Client: The target is a winged helix-turn-helix transcriptional regulator from Acidobacteriota.

Target sequence: MSLPHAITAVKSRMRQVAWRGLAPFGISPQQYQLLMAMAEKEERCHGDLARCTWMDKPTASRILRALQERGLVRSEADPAHRRRVLFSLEPKGVALAEALLEFRRFMREGMERGLAGEERQRLRALLGSVMDNLDRMEAELSGPAPEKP

Starting binder: MSAEELLEAARRELRGDDPDFEAFEALFDRFLDEVARQPGDQPRLFRLLRGVGRALREAFRRAARR

Folding the sequences together gives this model.
Amino acid sequence: MSLPHAITAVKSRMRQVAWRGLAPFGISPQQYQLLMAMAEKEERCHGDLARCTWMDKPTASRILRALQERGLVRSEADPAHRRRVLFSLEPKGVALAEALLEFRRFMREGMERGLAGEERQRLRALLGSVMDNLDRMEAELSGPAPEKP
Amino acid sequence: MSAEELLEAARRELRGDDPDFEAFEALFDRFLDEVARQPGDQPRLFRLLRGVGRALREAFRRAARR
């Protein structure tokens, strides 16, 4: 089993577990990710929210609109940057996010079960190295094609 | 019903060996609507919400063992 296949499988399984655990709250895993980002890191603008949740911008926009329609999130024009929109949690969004903190703990503790602290740190470092490699690969693909003899 | 009463009612649906997650969702949605209308005492509410979050985690653990 290749490393890319293993990473894809883990990500897919995390999403499946999250769907089951989030069902009683009536939200999707992507809605959960955006709510946690706004509660934990005070992410405000659309671009920052998309970046920190690893969503493409159209996907993040669609999810944020759904959260707005449910009264969980509000948006307003950024007075300092006229082309930016700022997002914040409405009071019911804050309450929901507070309840979701225990679900986040459940996910983390469940996934880390049986892993010693050193093993968790090493895994985190190895995944960081894979991310750095992907950043280099993307840069190579976005630049001018190198001439090959 | 007040936000706190709705939250306690939702928590009661998670008790025992057969939690009612659909009833919980309905009551929790009503709780959220009440918070939108009258946000109330945030520190007290957050303590209650942490308790509900723990109760839900335990209910999932019980349901998963079935």

Consultant: All structures and changes in binding here come from prediction, not measurement.

Client: What does Phe24→Trp do in the binder's second helix?

Consultant: The modelled interaction gets weaker. Both rings rest on target Pro24, and tryptophan adds a hydrogen bond to its backbone. Elsewhere, binder Arg57 loses its salt bridge to target Glu102, which may offset that gain. The starting design remains the incumbent.

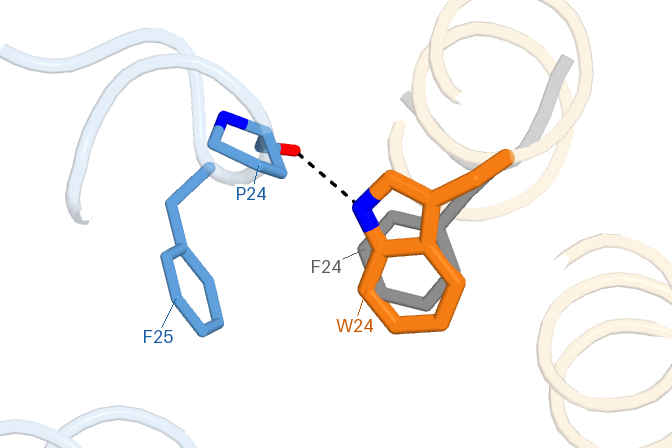
Phe24→Trp, with the old side chain in gray, the new in orange, and target Pro24 and Phe25 in blue. The close-ups each come from a single predicted structure, whose polar contacts are dashed; the text follows the consensus of the predictions, so the two can differ.

Client: And Phe28→Leu, one turn along?

Consultant: It is expected to hurt. Phenylalanine spans target Phe25, Leu96 and Ala99, whereas leucine reaches only Phe25. Though still hydrophobic, it seems too small to bridge the two target helices.

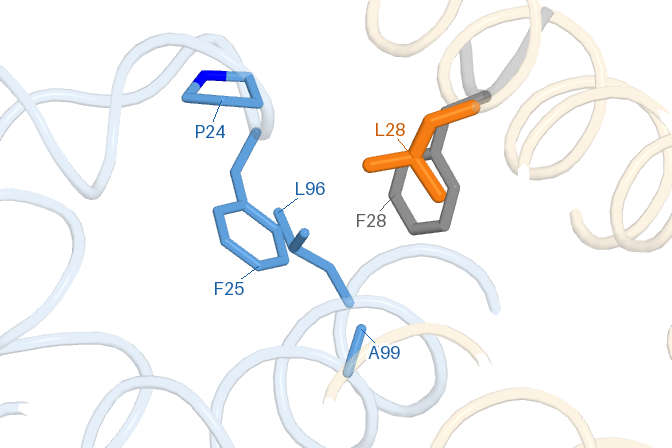
Phe28→Leu beside target Pro24, Phe25, Leu96 and Ala99.

Client: What about Glu25→Leu in the second helix with Phe46→Ala in the third?

Consultant: Predicted binding weakens. Leucine keeps glutamate's contact with target Pro24 and adds Phe25, but alanine gives up target Val94, retaining only Glu98. Losing the ring could be the cost, though this variant cannot separate the edits.

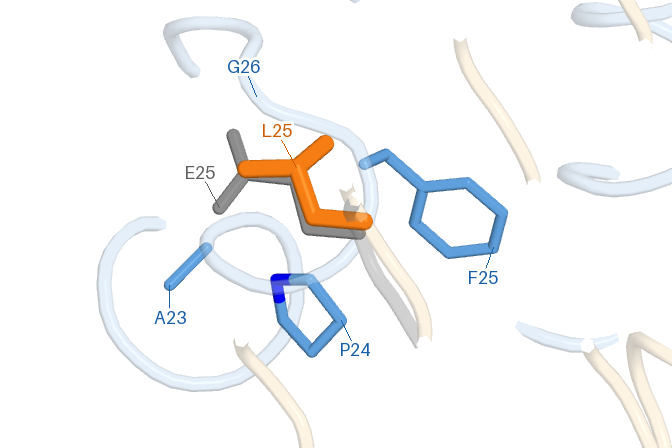
Glu25→Leu with target Ala23, Pro24, Phe25 and Gly26.

Client: How does Glu25→Arg fare alone?

Consultant: The modelled interaction gets stronger, and this variant becomes the incumbent. Arginine stays against target Pro24 and also reaches Gly26 in the adjoining loop. Its length or reversed charge may suit this spot, although it forms no salt bridge.

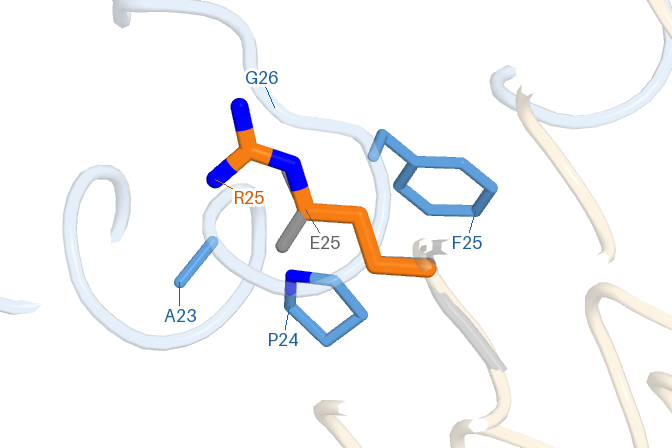
Glu25→Arg near target Ala23, Pro24, Phe25 and Gly26.

Client: What comes of Pro39→Met, in the loop between those binder helices, with Leu56→Pro in the third helix?

Consultant: The pair is expected to hurt badly. In the incumbent, Pro39 meets target Pro91, and Leu56 lies against target Pro24 and Phe25. The variant cannot be placed reliably on the target, so its contacts are unknown. Proline lacks the backbone hydrogen that helical bonding needs, making it a likely culprit at 56, but the loop edit may contribute.

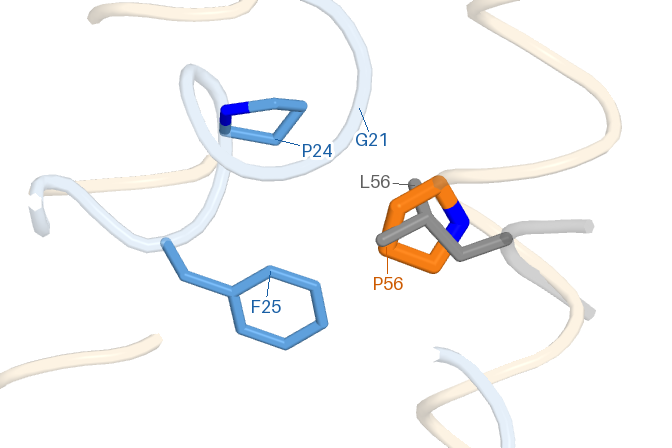
Leu56→Pro with target Gly21, Pro24 and Phe25.

Client: Suppose the third helix takes Phe46→Tyr and Leu49→Ala.

Consultant: Together they are expected to help, so both carry forward. Tyrosine keeps target Val94 and Glu98 and adds Pro91 and Ala95. Alanine retains target Ala95 while releasing Glu98 and Ala99, and binder Leu32 now meets that same Ala95. A smaller residue at 49 may let its neighbours settle closer, but neither edit can be credited alone.

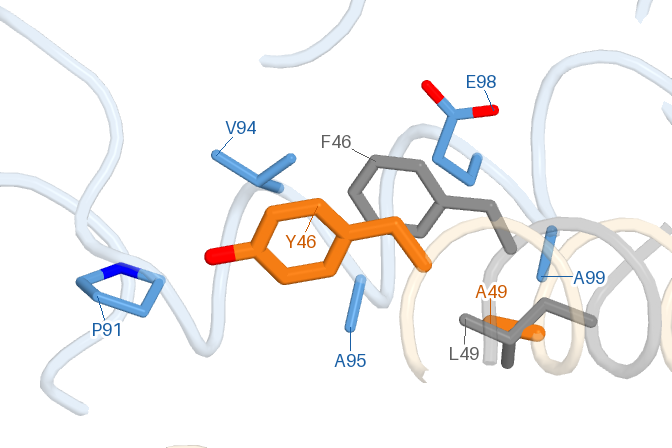
Phe46→Tyr and Leu49→Ala alongside target Pro91, Val94, Ala95, Glu98 and Ala99.

Client: Back in the second helix, what does Val35→Lys do?

Consultant: The modelled interaction gets much weaker. Valine sits against target Pro91 and Ala95, while lysine keeps only Pro91. Binder Tyr46 also loses target Pro91, and Ala49 loses target Ala95. New contacts from binder Phe24, Phe28 and Pro39 do not compensate. A long, charged side chain probably fits this close, nonpolar patch poorly.

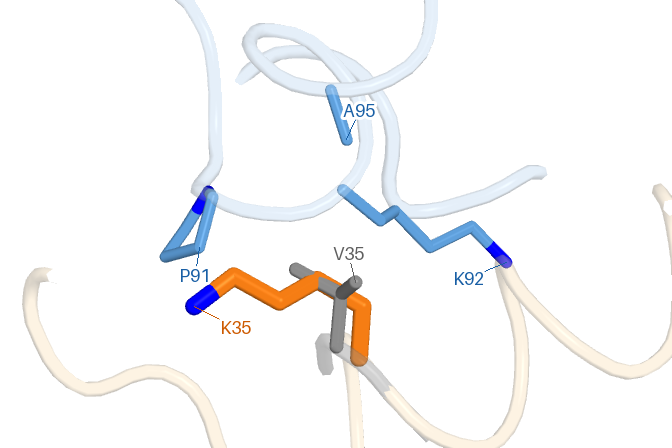
Val35→Lys next to target Pro91, Lys92 and Ala95.

Client: And Phe31→Val with Ala49→Thr, one on each helix?

Consultant: Predicted binding falls sharply. Phenylalanine touches target Ala95, but valine makes no lasting contact. Threonine replaces alanine's packing against that residue with a hydrogen bond to its backbone, and binder Tyr46 loses target Pro91. Both new residues branch near the backbone, which helices tend to disfavor; either could be responsible.

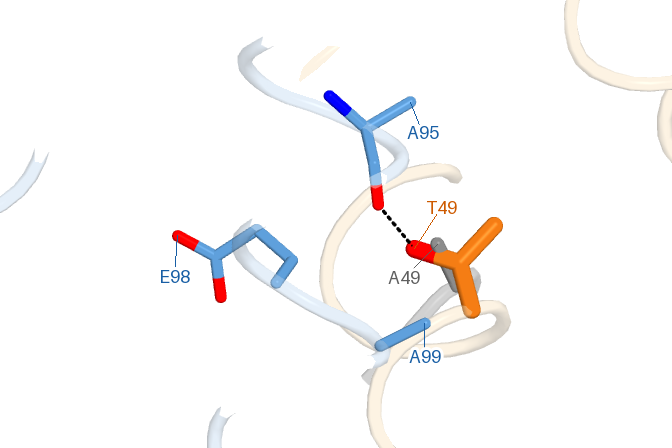
Ala49→Thr with target Ala95, Glu98 and Ala99.

Client: What happens with Phe28→Asp?

Consultant: This greatly weakens the modelled interaction. The incumbent's ring leans on target Phe25, which aspartate only grazes. Binder Phe31 and Leu32 lose target Ala95 and Leu96 respectively, and the salt bridge from binder Arg54 to target Glu102 disappears. Taken with the leucine result, this suggests that position 28 needs both bulk and nonpolar character.

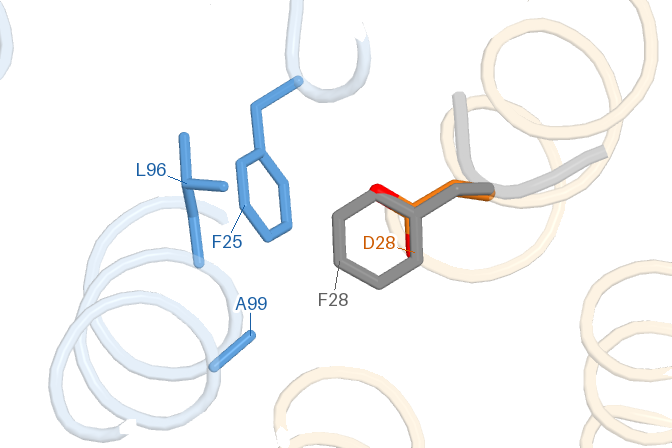
Phe28→Asp near target Phe25, Leu96 and Ala99.

Client: How does Arg25→Leu compare with the incumbent?

Consultant: It is expected to hurt. Leucine keeps target Pro24 and Gly26 and adds Phe25, while binder Arg50 gains a contact with target Leu101 and a salt bridge to Glu102. These contacts do not explain the decline. Since leucine also reaches Gly26, arginine's advantage may lie in its positive charge.

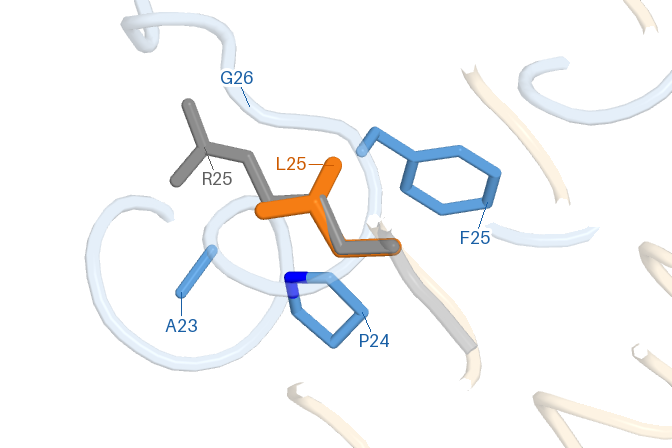
Arg25→Leu beside target Ala23, Pro24, Phe25 and Gly26.

Client: What about Phe24→Glu together with Leu56→Tyr?

Consultant: The modelled interaction is far weaker. Glutamate gives up phenylalanine's hold on target Pro24, while tyrosine covers target Pro24 and Phe25 as leucine does. Binder Arg50 and Phe60 gain contacts, but Tyr46 loses target Pro91 and Arg54 loses its salt bridge to target Glu102. Trading a ring for a charge at 24 is a plausible cause, though extra bulk at 56 cannot be excluded.

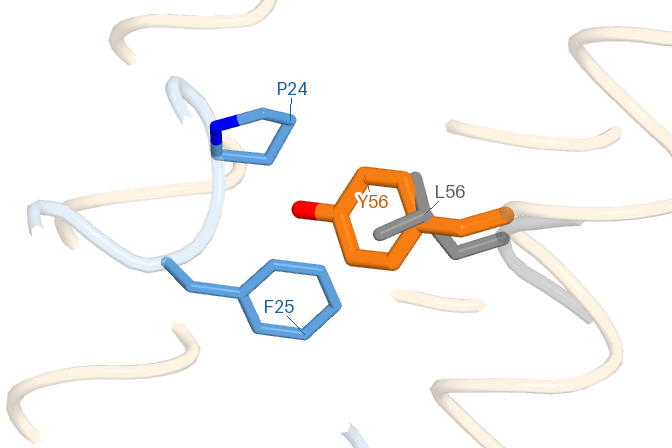
Leu56→Tyr with target Pro24 and Phe25.

Client: And if Phe31→Ile is paired with Arg50→Gln in the third helix?

Consultant: They are expected to hurt considerably. Isoleucine, like valine, fails to keep the ring's contact with target Ala95. Glutamine stays against target Glu98 but exchanges arginine's salt bridge for a hydrogen bond. Either loss could outweigh the contact that binder Phe60 gains with target Phe106.

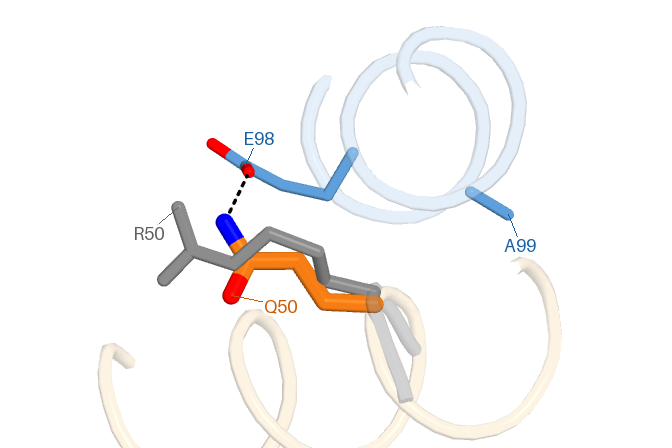
Arg50→Gln near target Glu98 and Ala99.

Client: What is the effect of Asp29→Trp in the second helix with Arg57→Gln in the third?

Consultant: The modelled interaction strengthens, and both edits join the incumbent. Aspartate only brushes target Phe25. Tryptophan forms a hydrogen bond to that residue's backbone and spreads across target Arg70, Leu72, Lys92 and Leu96, a site that seems suited to a broad ring carrying a hydrogen bond donor. Glutamine keeps target Phe106 and loses the salt bridge to Glu102, but it also removes a positive charge near target Arg105. Binder Phe31 loses target Ala95. Added packing and reduced repulsion could both matter, and their shares are unknown.

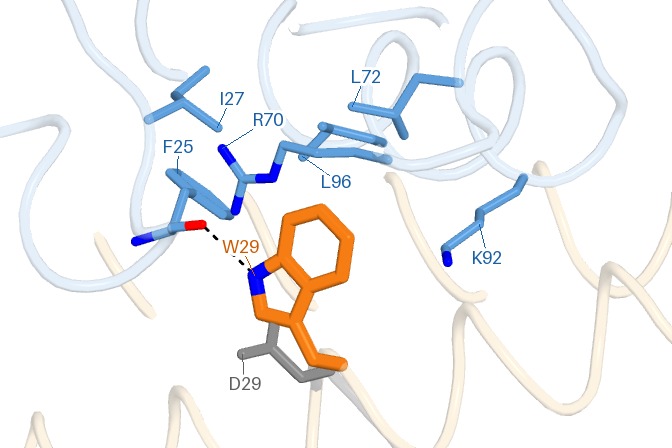
Asp29→Trp among target Phe25, Ile27, Arg70, Leu72, Lys92 and Leu96.

Client: How does Val35→Asp fare?

Consultant: Predicted binding gets much weaker. Aspartate hardly reaches valine's partners, target Pro91 and Ala95. Binder Phe31 regains target Ala95, but Ala36, Tyr46 and Ala49 lose target Lys92, Pro91 and Ala95 respectively. With both lysine and aspartate faring badly, this spot appears intolerant of either charge.

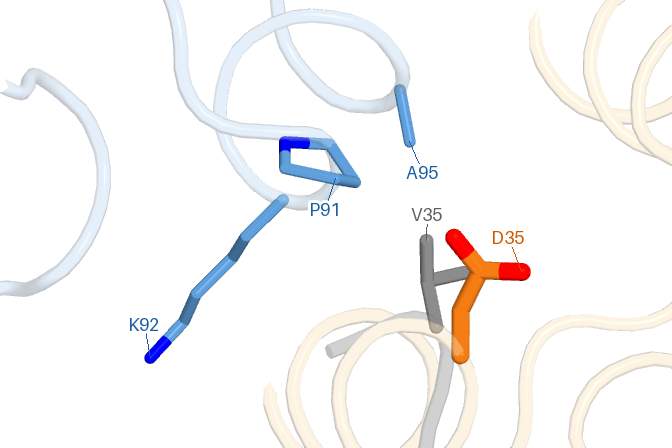
Val35→Asp beside target Pro91, Lys92 and Ala95.

Client: Suppose the loop takes Gly40→Tyr and the third helix takes Ala49→Pro.

Consultant: That is expected to hurt a great deal. Neither glycine nor tyrosine holds a target contact at 40, and proline loses alanine's contact with target Ala95. Binder Tyr46 comes away from target Ala95 and Glu98, and Arg54 from target Glu102, although Gln57 gains a hydrogen bond to the Glu102 backbone. Proline may distort the helix, and replacing a flexible glycine could also strain the loop.

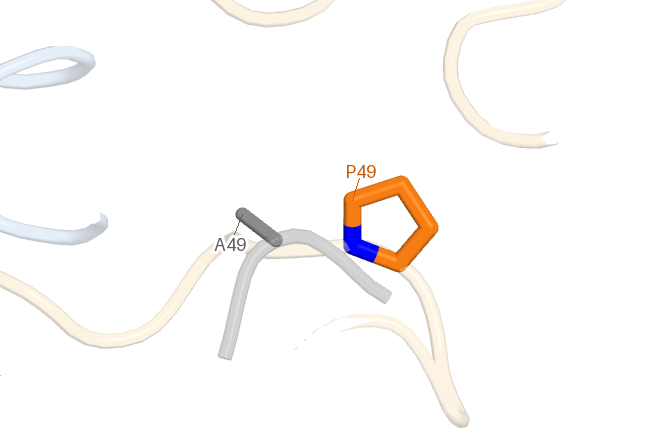
Ala49→Pro, with the old binder overlaid on the new pose and no target residue near enough to draw.

Client: What does Arg25→Leu do alongside Leu32→Glu, both in the second helix?

Consultant: The modelled interaction weakens severely. At 25, leucine keeps target Pro24 and trades Gly26 for Phe25. At 32, glutamate retains target Lys92 but loses Ala95 and Leu96. Binder Trp29 also loses target Arg70, Leu72 and Lys92, despite gains at binder Phe31 and Gln57. A charge probably suits the nonpolar surface under 32 poorly, but Arg25→Leu alone is also expected to hurt, so the cost may be shared.

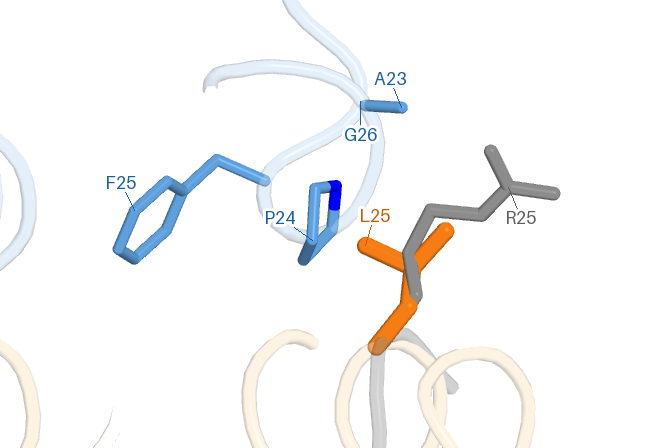
Arg25→Leu with target Ala23, Pro24, Phe25 and Gly26.

Client: Which design comes out best overall?

Consultant: The incumbent carrying Glu25→Arg, Asp29→Trp, Phe46→Tyr, Leu49→Ala and Arg57→Gln. Its modelled interaction is far stronger than the starting design's, and its interface is predicted with confidence.

Final binder: MSAEELLEAARRELRGDDPDFEAFRALFWRFLDEVARQPGDQPRLYRLARGVGRALQEAFRRAARR

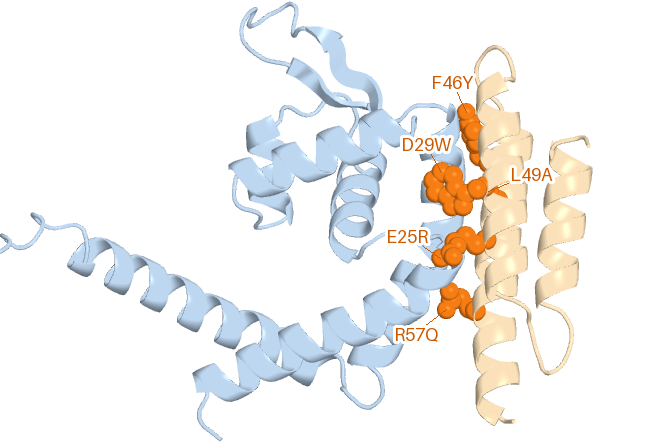
The whole final complex, with the target pale blue, the binder pale orange, and side chains that differ from the start as orange spheres.

Client: So what does this target want from a binder?

Consultant: The predictions favor two helices that cover target Pro24 and Phe25 along with the stretch from Pro91 to Ala99. On the binder's second helix, that means rings at Phe24 and Phe28, nonpolar side chains at Leu32 and Val35, and arginine over glutamate or leucine at 25. On the third, Leu56 and Phe60 help cover target Pro24. Two changes are favored as pairs: tyrosine at 46 with a small alanine at 49, and tryptophan at 29 with neutral glutamine at 57. Around this core, binder Asp33, Arg50 and Arg54 form salt bridges to target Lys92, Glu98 and Glu102 respectively.

The predictions most directly disfavor charge at binder position 35, a smaller or acidic residue at 28, and tryptophan at 24. Paired edits also suggest avoiding acids at 24 and 32, valine or isoleucine at 31, and proline within the third helix. An extra contact or hydrogen bond does not by itself ensure stronger predicted binding.